Mutating a minibinder against a putative adenylate kinase

The binder covers a largely helical surface of a putative adenylate kinase from Methanobacteriales, where hydrophobic side chains lie among acidic ones.

Target sequence: MSKNPKIIFITGTPGVGKSTIAIKLNEILSKKYNSVLFKLNEIAISNDLILGEDLEKGYKILNLPKIDEKLKELIKFNTSHNLMKIAIVEGHTSHFLSNPDKIIVLRLNPETLKERLEKRDYFLSKINDNLEVEALAICSSESYDLHGEKVNELDTTNLSIEDVVNKCLEIIIDDIHYPVGNIDFMEWFLK

Starting binder: MTLKEFFERLAETADPPERFLLQQLLDYFSRRGIEEVDEDIEEIVRSVLETFDRLRERRKLKIS

In silico complex, binder last:
């Protein structure tokens, strides 16, 4: 019996496709491994861990320390009772949680991200904030500050869902490392 | 002042995420053949830092 599951965080700017990638990745992994997908927004909602809302920008304010506690409980439960071997934790703030084995930051060209965000029911200021967050690599810099070399960075621009998932499998199963710092969208911000 | 000297000065008082950003900016200008900092580049870099710090501050509110 494996004593510790491999814990993978998937993060990135809202709109880059984290949920789609995480769902497909878990479908593939569950065929050979007992994997479970944890979505942070669902944990927050189900456990009343939303502290409030920034009405100007439409952001939800999350109780991340309590979400981290609850996540650790769920991982322990699933390891013991369901023999889980891989935990996939998806959310744009997942990198603020503790003790991953690996983190995957999904990146997306800000022009493509803009097209995706415009299809959502977002305030314009929220769209602009997310584009700037992506262009300045904020999720990557936050992830690296907290977790160092556990962080992998993938440019998903012009890649199919299958291509991105295959790169995630390389990271998780084959221990391939895609270091932070090789994806540059600064030109979008500076024009 | 050289591009490298300018960014080394900024990094002296930067926290780790700011140092990450500064390295990205250094690489960006270096790839475009810029070797020296003028007033325009200095203003661009400070504007990027200001925006970066503002966005991080807003994100701290989401983390409490």
């Amino acid at each position: 019996m494996s004593k510790n599951p491999k814990i993978i965080f998937i993060t990135g700017t809202p709109g880059v496709g984290k949920s789609t990638i995480a769902i497909k990745l878990n479908e593939i992994l569950s065929k050979k491994y007992n994997s479970v997908l944890f979505k942070l927004n669902e944990i927050a909602i189900s456990n009343d861990l939303i502290l409030g809302e920034d009405l100007e920008k439409g952001y939800k304010i999350l109780n991340l320390p309590k979400i981290d506690e609850k996540l650790k409980e769920l991982i322990k439960f699933n390891t013991s009772h369901n023999l889980m071997k891989i935990a996939i934790v998806e959310g744009h703030t997942s990198h603020f949680l503790s003790n991953p084995d690996k983190i995957i930051v999904l990146r997306l060209n800000p022009e493509t991200l803009k097209e995706r965000l415009e299809k959502r029911d977002y305030f314009l200021s929220k769209i602009n904030d997310n584009l700037e967050v992506e262009a300045l690599a904020i999720c990557s810099s936050e992830s690296y500050d907290l977790h160092g070399e556990k962080v992998n960075e993938l440019d998903t621009t012009n890649l199919s869902i299958e291509d991105v998932v295959n790169k995630c499998l390389e990271i998780i199963i084959d221990d391939i490392h895609y270091p932070v710092g090789n994806i540059d969208f600064m030109e979008w911000f500076l024009k | 002042m050289t591009l490298k000297e300018f960014f080394e000065r900024l990094a002296e008082t930067a926290d780790p995420p700011e140092r990450f950003l500064l390295q990205q900016l250094l690489d960006y200008f270096s790839r475009r053949g810029i070797e020296e900092v003028d007033e325009d580049i200095e203003e661009i870099v400070r504007s990027v830092l200001e925006t970066f710090d503002r966005l991080r501050e807003r994100r701290k509110l989401k983390i409490s």

All structures and binding outcomes here are computed predictions, not measurements. Each step mutates the parent sequence, meaning the best design so far. Residues numbered above 64 belong to the target, and lower numbers belong to the binder unless marked as the target's.

Step 1. What does Q24L/I44L/F52R, spanning helices 2 and 3, do?

Prediction: It scores below the parent sequence. L24 gains packing on M186, but L44 has no steady partner, and R52 only grazes L136 and I138, where phenylalanine packs. A charge on that hydrophobic patch is a plausible cause, though the mutations are not separated.

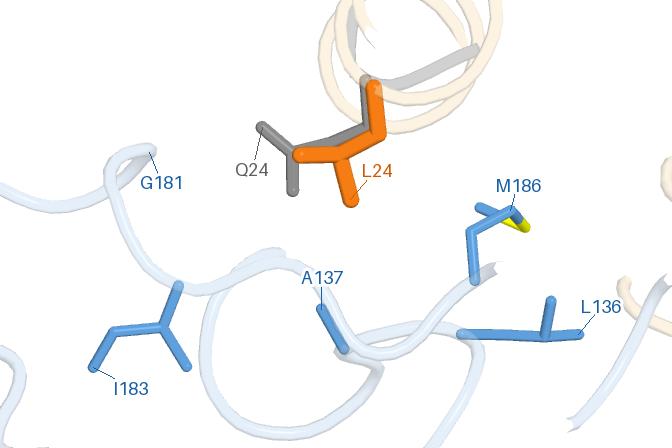
Q24L near target G181, I183 and M186, with the old side chain gray, the new one orange and target residues blue. The close-ups each come from a single predicted structure, whose polar contacts are dashed; the discussion ignores those that don't recur across predictions.

Step 2. How does P17L/F29T, in helix 2, fare?

Prediction: The pair is predicted to destabilize the complex greatly. L17 keeps proline's contact with D145 and adds S141, but P16 leaves D145, and T29 loses phenylalanine's faint touch on L190. Losing a rigid proline or a large aromatic ring may unsettle the helix.

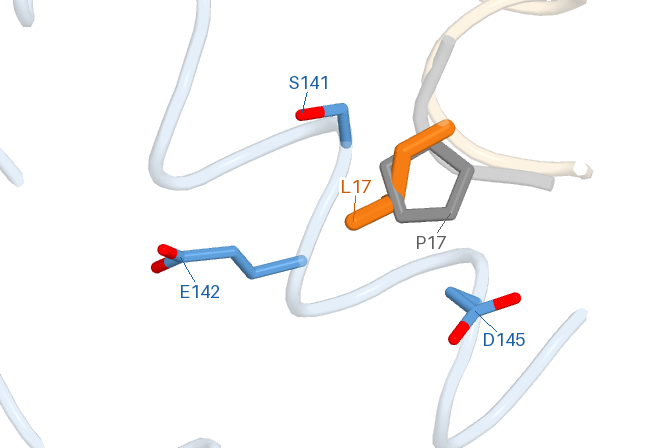
P17L beside target S141, E142 and D145.

Step 3. What follows from I63V, in the C-terminal loop?

Prediction: It scores about level with the parent sequence and is not kept. Valine rests on target L64 and F96 as isoleucine does, so the extra methyl group seems dispensable.

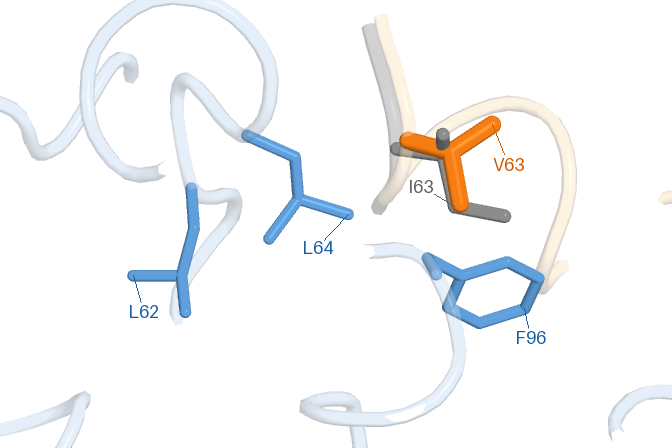
I63V with target L62, L64 and F96.

Step 4. What is the effect of F52Y/L55R/R59K, in helix 3?

Prediction: This variant scores far below the parent sequence. Y52 leaves L136 and I138. R55 gives up D129, E132 and V133 and takes over the E142 salt bridge from position 59, whose lysine turns to F96. The lost hydrophobic packing probably matters, but no mutation can be singled out.

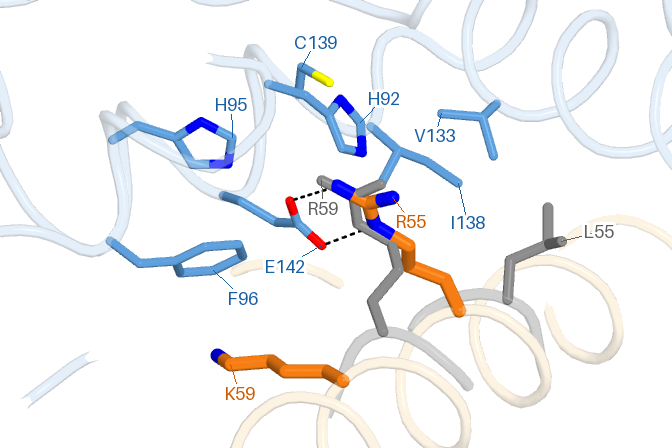
L55R and R59K among target F96, V133, I138 and E142.

Step 5. How does L55F, in helix 3, do alone?

Prediction: It is predicted to destabilize the complex. Leucine spans D129, E132, V133 and I138, whereas phenylalanine misses I138. Since arginine also covers only part of this site, leucine's shape appears to fit it better.

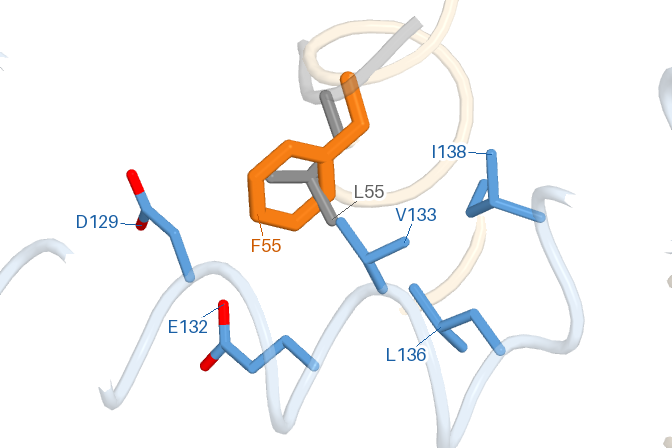
L55F facing target D129, E132, V133 and I138.

Step 6. What happens with L55F/K62R, which includes a loop mutation?

Prediction: The pair scores below the parent sequence. F55 again misses I138. R62 stays on target Y59 but lacks lysine's backbone hydrogen bond to target L62. L55F alone could account for the decline.

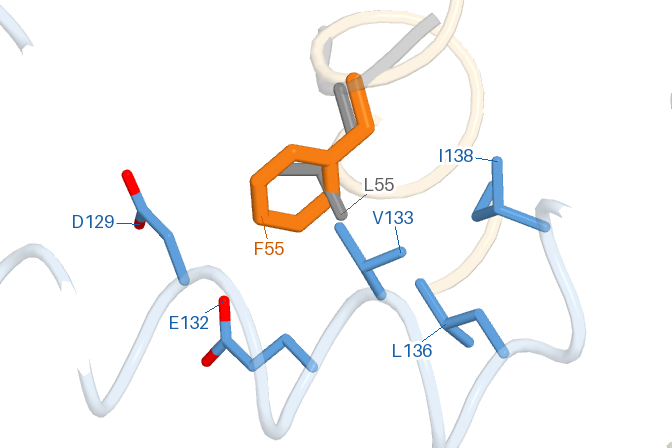
L55F near target V133, L136 and I138.

Step 7. Where does L25I/F52L, in helices 2 and 3, land?

Prediction: It scores far below the parent sequence. I25 preserves the contact with M186, while L52 holds I138 but loses L136. Leucine may be too small to replace the ring, although a β-branched residue at 25 could also strain its helix.

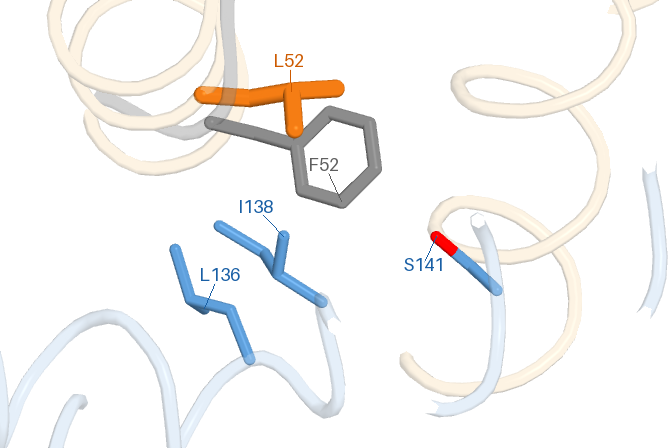
F52L with target L136, I138 and S141.

Step 8. What does L25F/R31E do in helix 2?

Prediction: It is predicted to destabilize the complex. F25 reaches L190 as well as M186, but E31 forfeits arginine's salt bridge to D184, and contacts shift around P16 and F20. Reversing a charge beside an acidic residue is a likely cost, and the bulkier ring may contribute.

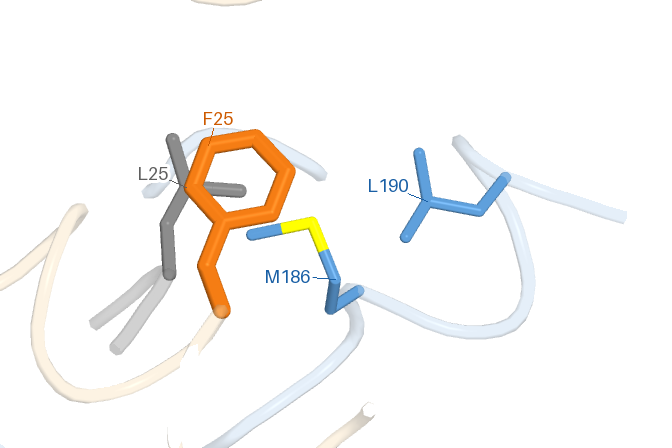
L25F beside target M186 and L190.

Step 9. How does R46L, in helix 3, compare?

Prediction: The score is essentially unchanged, and the parent sequence stays. Neither side chain has a lasting contact with the target, which probably explains the tolerance.

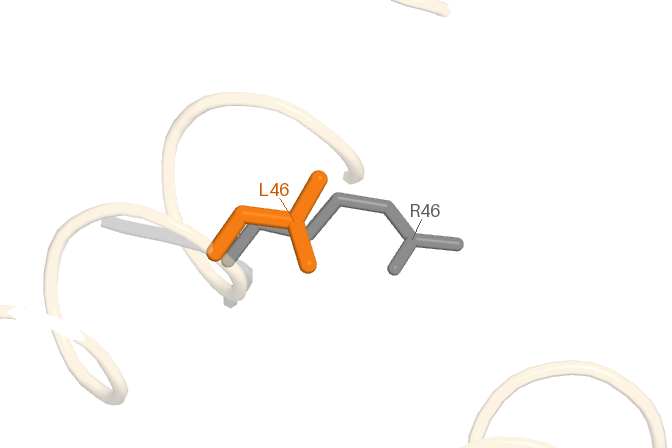
R46L, with no target residue close enough to draw.

Step 10. What comes of L21I/K62A, in helix 2 and the loop?

Prediction: Modelled stability is about the same, and neither mutation is kept. I21 settles onto L136 and M186, which leucine only brushes. A62 loses target Y59 but retains the backbone hydrogen bond to target L62. The effects may cancel, or both may be small.

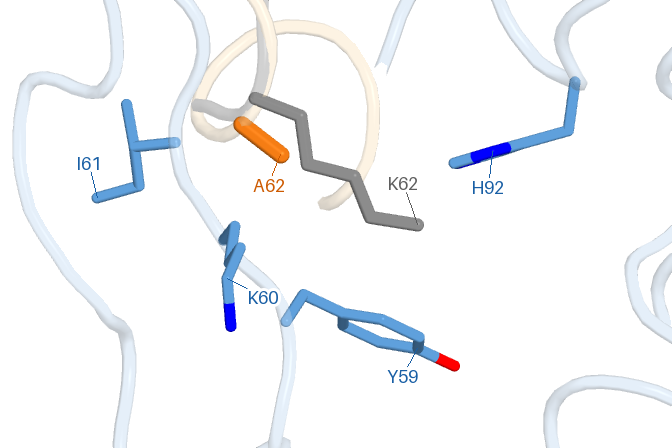
K62A near target Y59, K60, I61 and H92.

Step 11. What about K62Y alone?

Prediction: It scores on a par with the parent sequence, which is retained. Tyrosine lies against target Y59 and I61, without the backbone hydrogen bond to target L62. This loop position seems to accept quite different side chains.

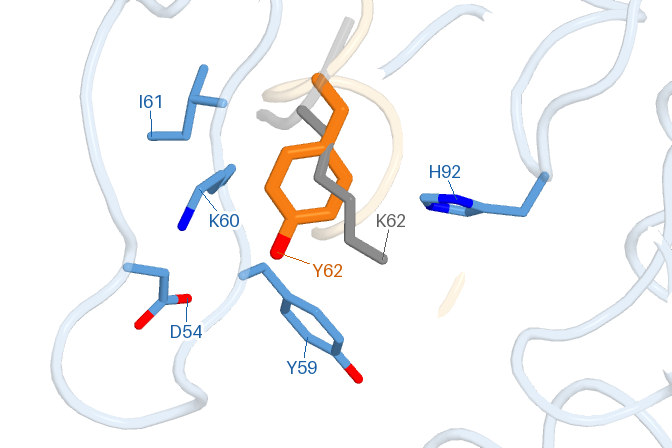
K62Y alongside target Y59, I61 and H92.

Step 12. How does the complex respond to R59M, in helix 3?

Prediction: The mutation is predicted to stabilize the complex and enters the parent sequence. Arginine packs against I138 and pairs with E142, whereas methionine rests on F96, and R56 now bridges to E142. The benefit may come from adding a hydrophobic contact while a neighbor preserves the charge pair.

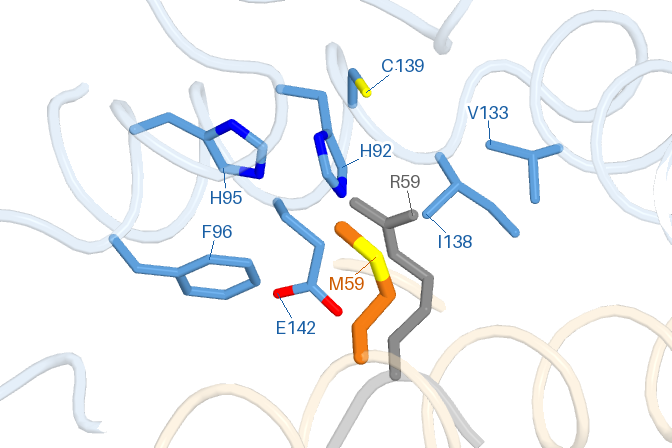
R59M among target H92, F96, I138 and E142.

Step 13. What results from L25F/R56Y/I63T, across helices 2 and 3 and the loop?

Prediction: It scores far below the new parent sequence. F25 still meets M186, and T63 still meets target L64 and F96, though with a more polar side chain. Y56 touches E142 but loses the salt bridge and the I138 contact. That is the clearest loss, but the other mutations may share the cost.

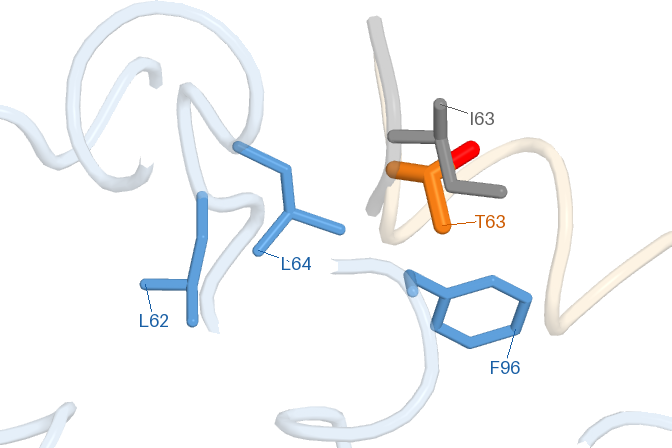
I63T with target L62, L64 and F96.

Step 14. How does F52L/R56A/R58K, in helix 3, fare?

Prediction: The set is predicted to destabilize the complex strongly. L52 again loses L136, and A56 reaches neither I138 nor E142. K58 retains the salt bridge to D129, so the smaller side chains at 52 and 56 are the likelier causes.

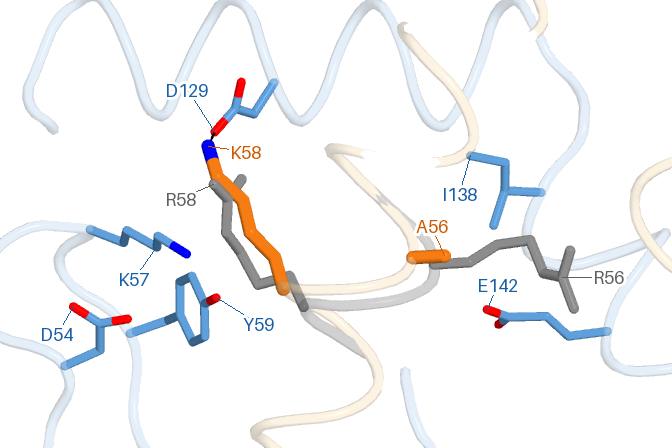
R58K and R56A near target K57, D129, I138 and E142.

Step 15. What does R58Q/K62H, in helix 3 and the loop, do?

Prediction: It scores above the parent sequence, and both mutations carry forward. R58 pairs with D129 but sits near the positive target K57, while neutral Q58 hydrogen bonds to D129. H62 stays on target Y59 and drops lysine's hydrogen bond to H92. Elsewhere, L21 gains L136 and M59 leaves F96. Relief of charge repulsion is a plausible explanation, though neither mutation is tested alone.

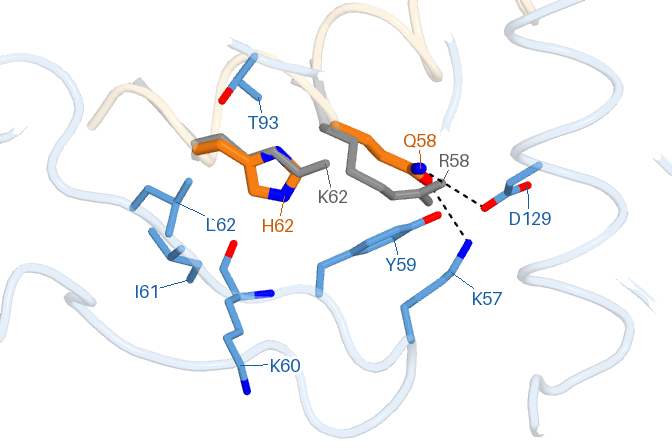
K62H and R58Q with target K57, Y59 and D129.

Step 16. What is the outcome of L21Y, in helix 2?

Prediction: It scores far below the parent sequence. Tyrosine keeps L136 and adds M186, but P16 loses D145, P17 loses S141 and R56 loses I138. Other contacts form, so the size of the drop is not clearly explained. The large, polar-tipped ring may shift how the helices sit.

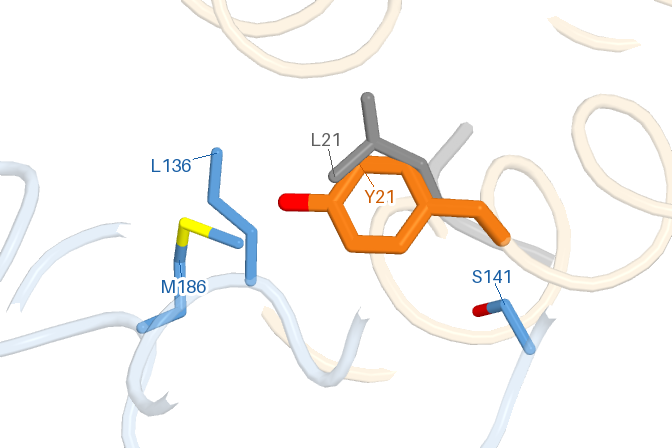
L21Y near target L136, S141 and M186.

Step 17. How does L25K, in the same helix, compare?

Prediction: It is predicted to destabilize the complex. Lysine keeps M186 and adds a salt bridge to D184, yet L21 leaves L136 and P16 leaves D145. The new charge pair apparently cannot replace leucine's hydrophobic fit.

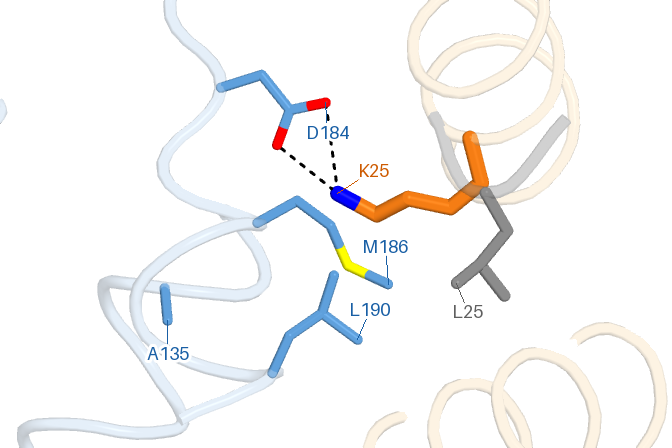
L25K beside target D184, M186 and L190.

Step 18. What follows from P16G/Q24M/V48T, in helices 2 and 3?

Prediction: The trio is predicted to stabilize the complex and is adopted. M24 packs against A137 and M186, which glutamine only skims. G16 retains just a slight touch on D145, T48 meets F189 as valine does, and L21 loses L136. Methionine's added packing is the most evident gain, but its share is not isolated.

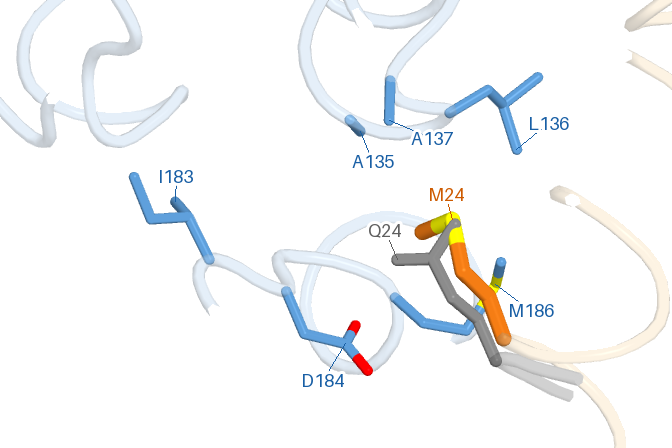
Q24M among target L136, A137, D184 and M186.

The best design carries P16G/Q24M/V48T/R58Q/R59M/K62H and scores far above the start, with a confidently predicted interface.

Final binder: MTLKEFFERLAETADGPERFLLQMLLDYFSRRGIEEVDEDIEEIVRSTLETFDRLREQMKLHIS

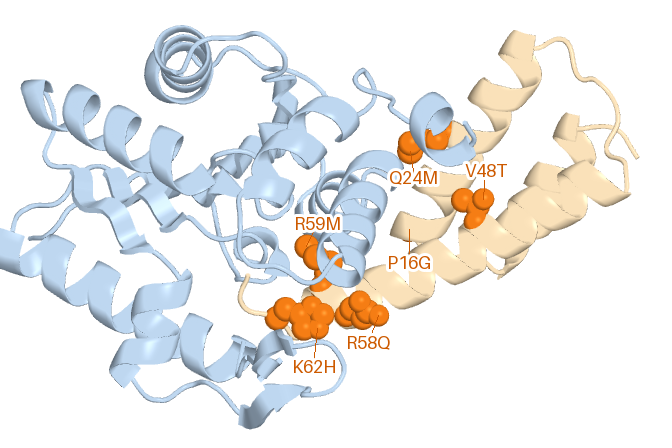
The final complex, with the target pale blue, the binder pale orange and side chains that differ from the start as orange spheres.

The predictions favor a binder with closely fitted hydrophobic side chains at the center of the interface: F52 across L136 and I138, L55 between V133 and I138, and M24, L25 and Y28 around M186. At the edges, they favor arginines at 31, 32 and 56 facing D184, E187 and E142, although these pairs are not tested singly. Methionine is preferred to arginine at 59, and a neutral hydrogen-bonding residue appears to suit 58, between target K57 and D129. Positions 46 and 62 tolerate change, and 63 accepts valine.

The predictions disfavor tyrosine at 21, lysine at 25 and phenylalanine at 55, along with every tested combination that replaces P17, F52 or R56. Added bulk or an extra salt bridge is not expected to help if it disturbs the packing nearby.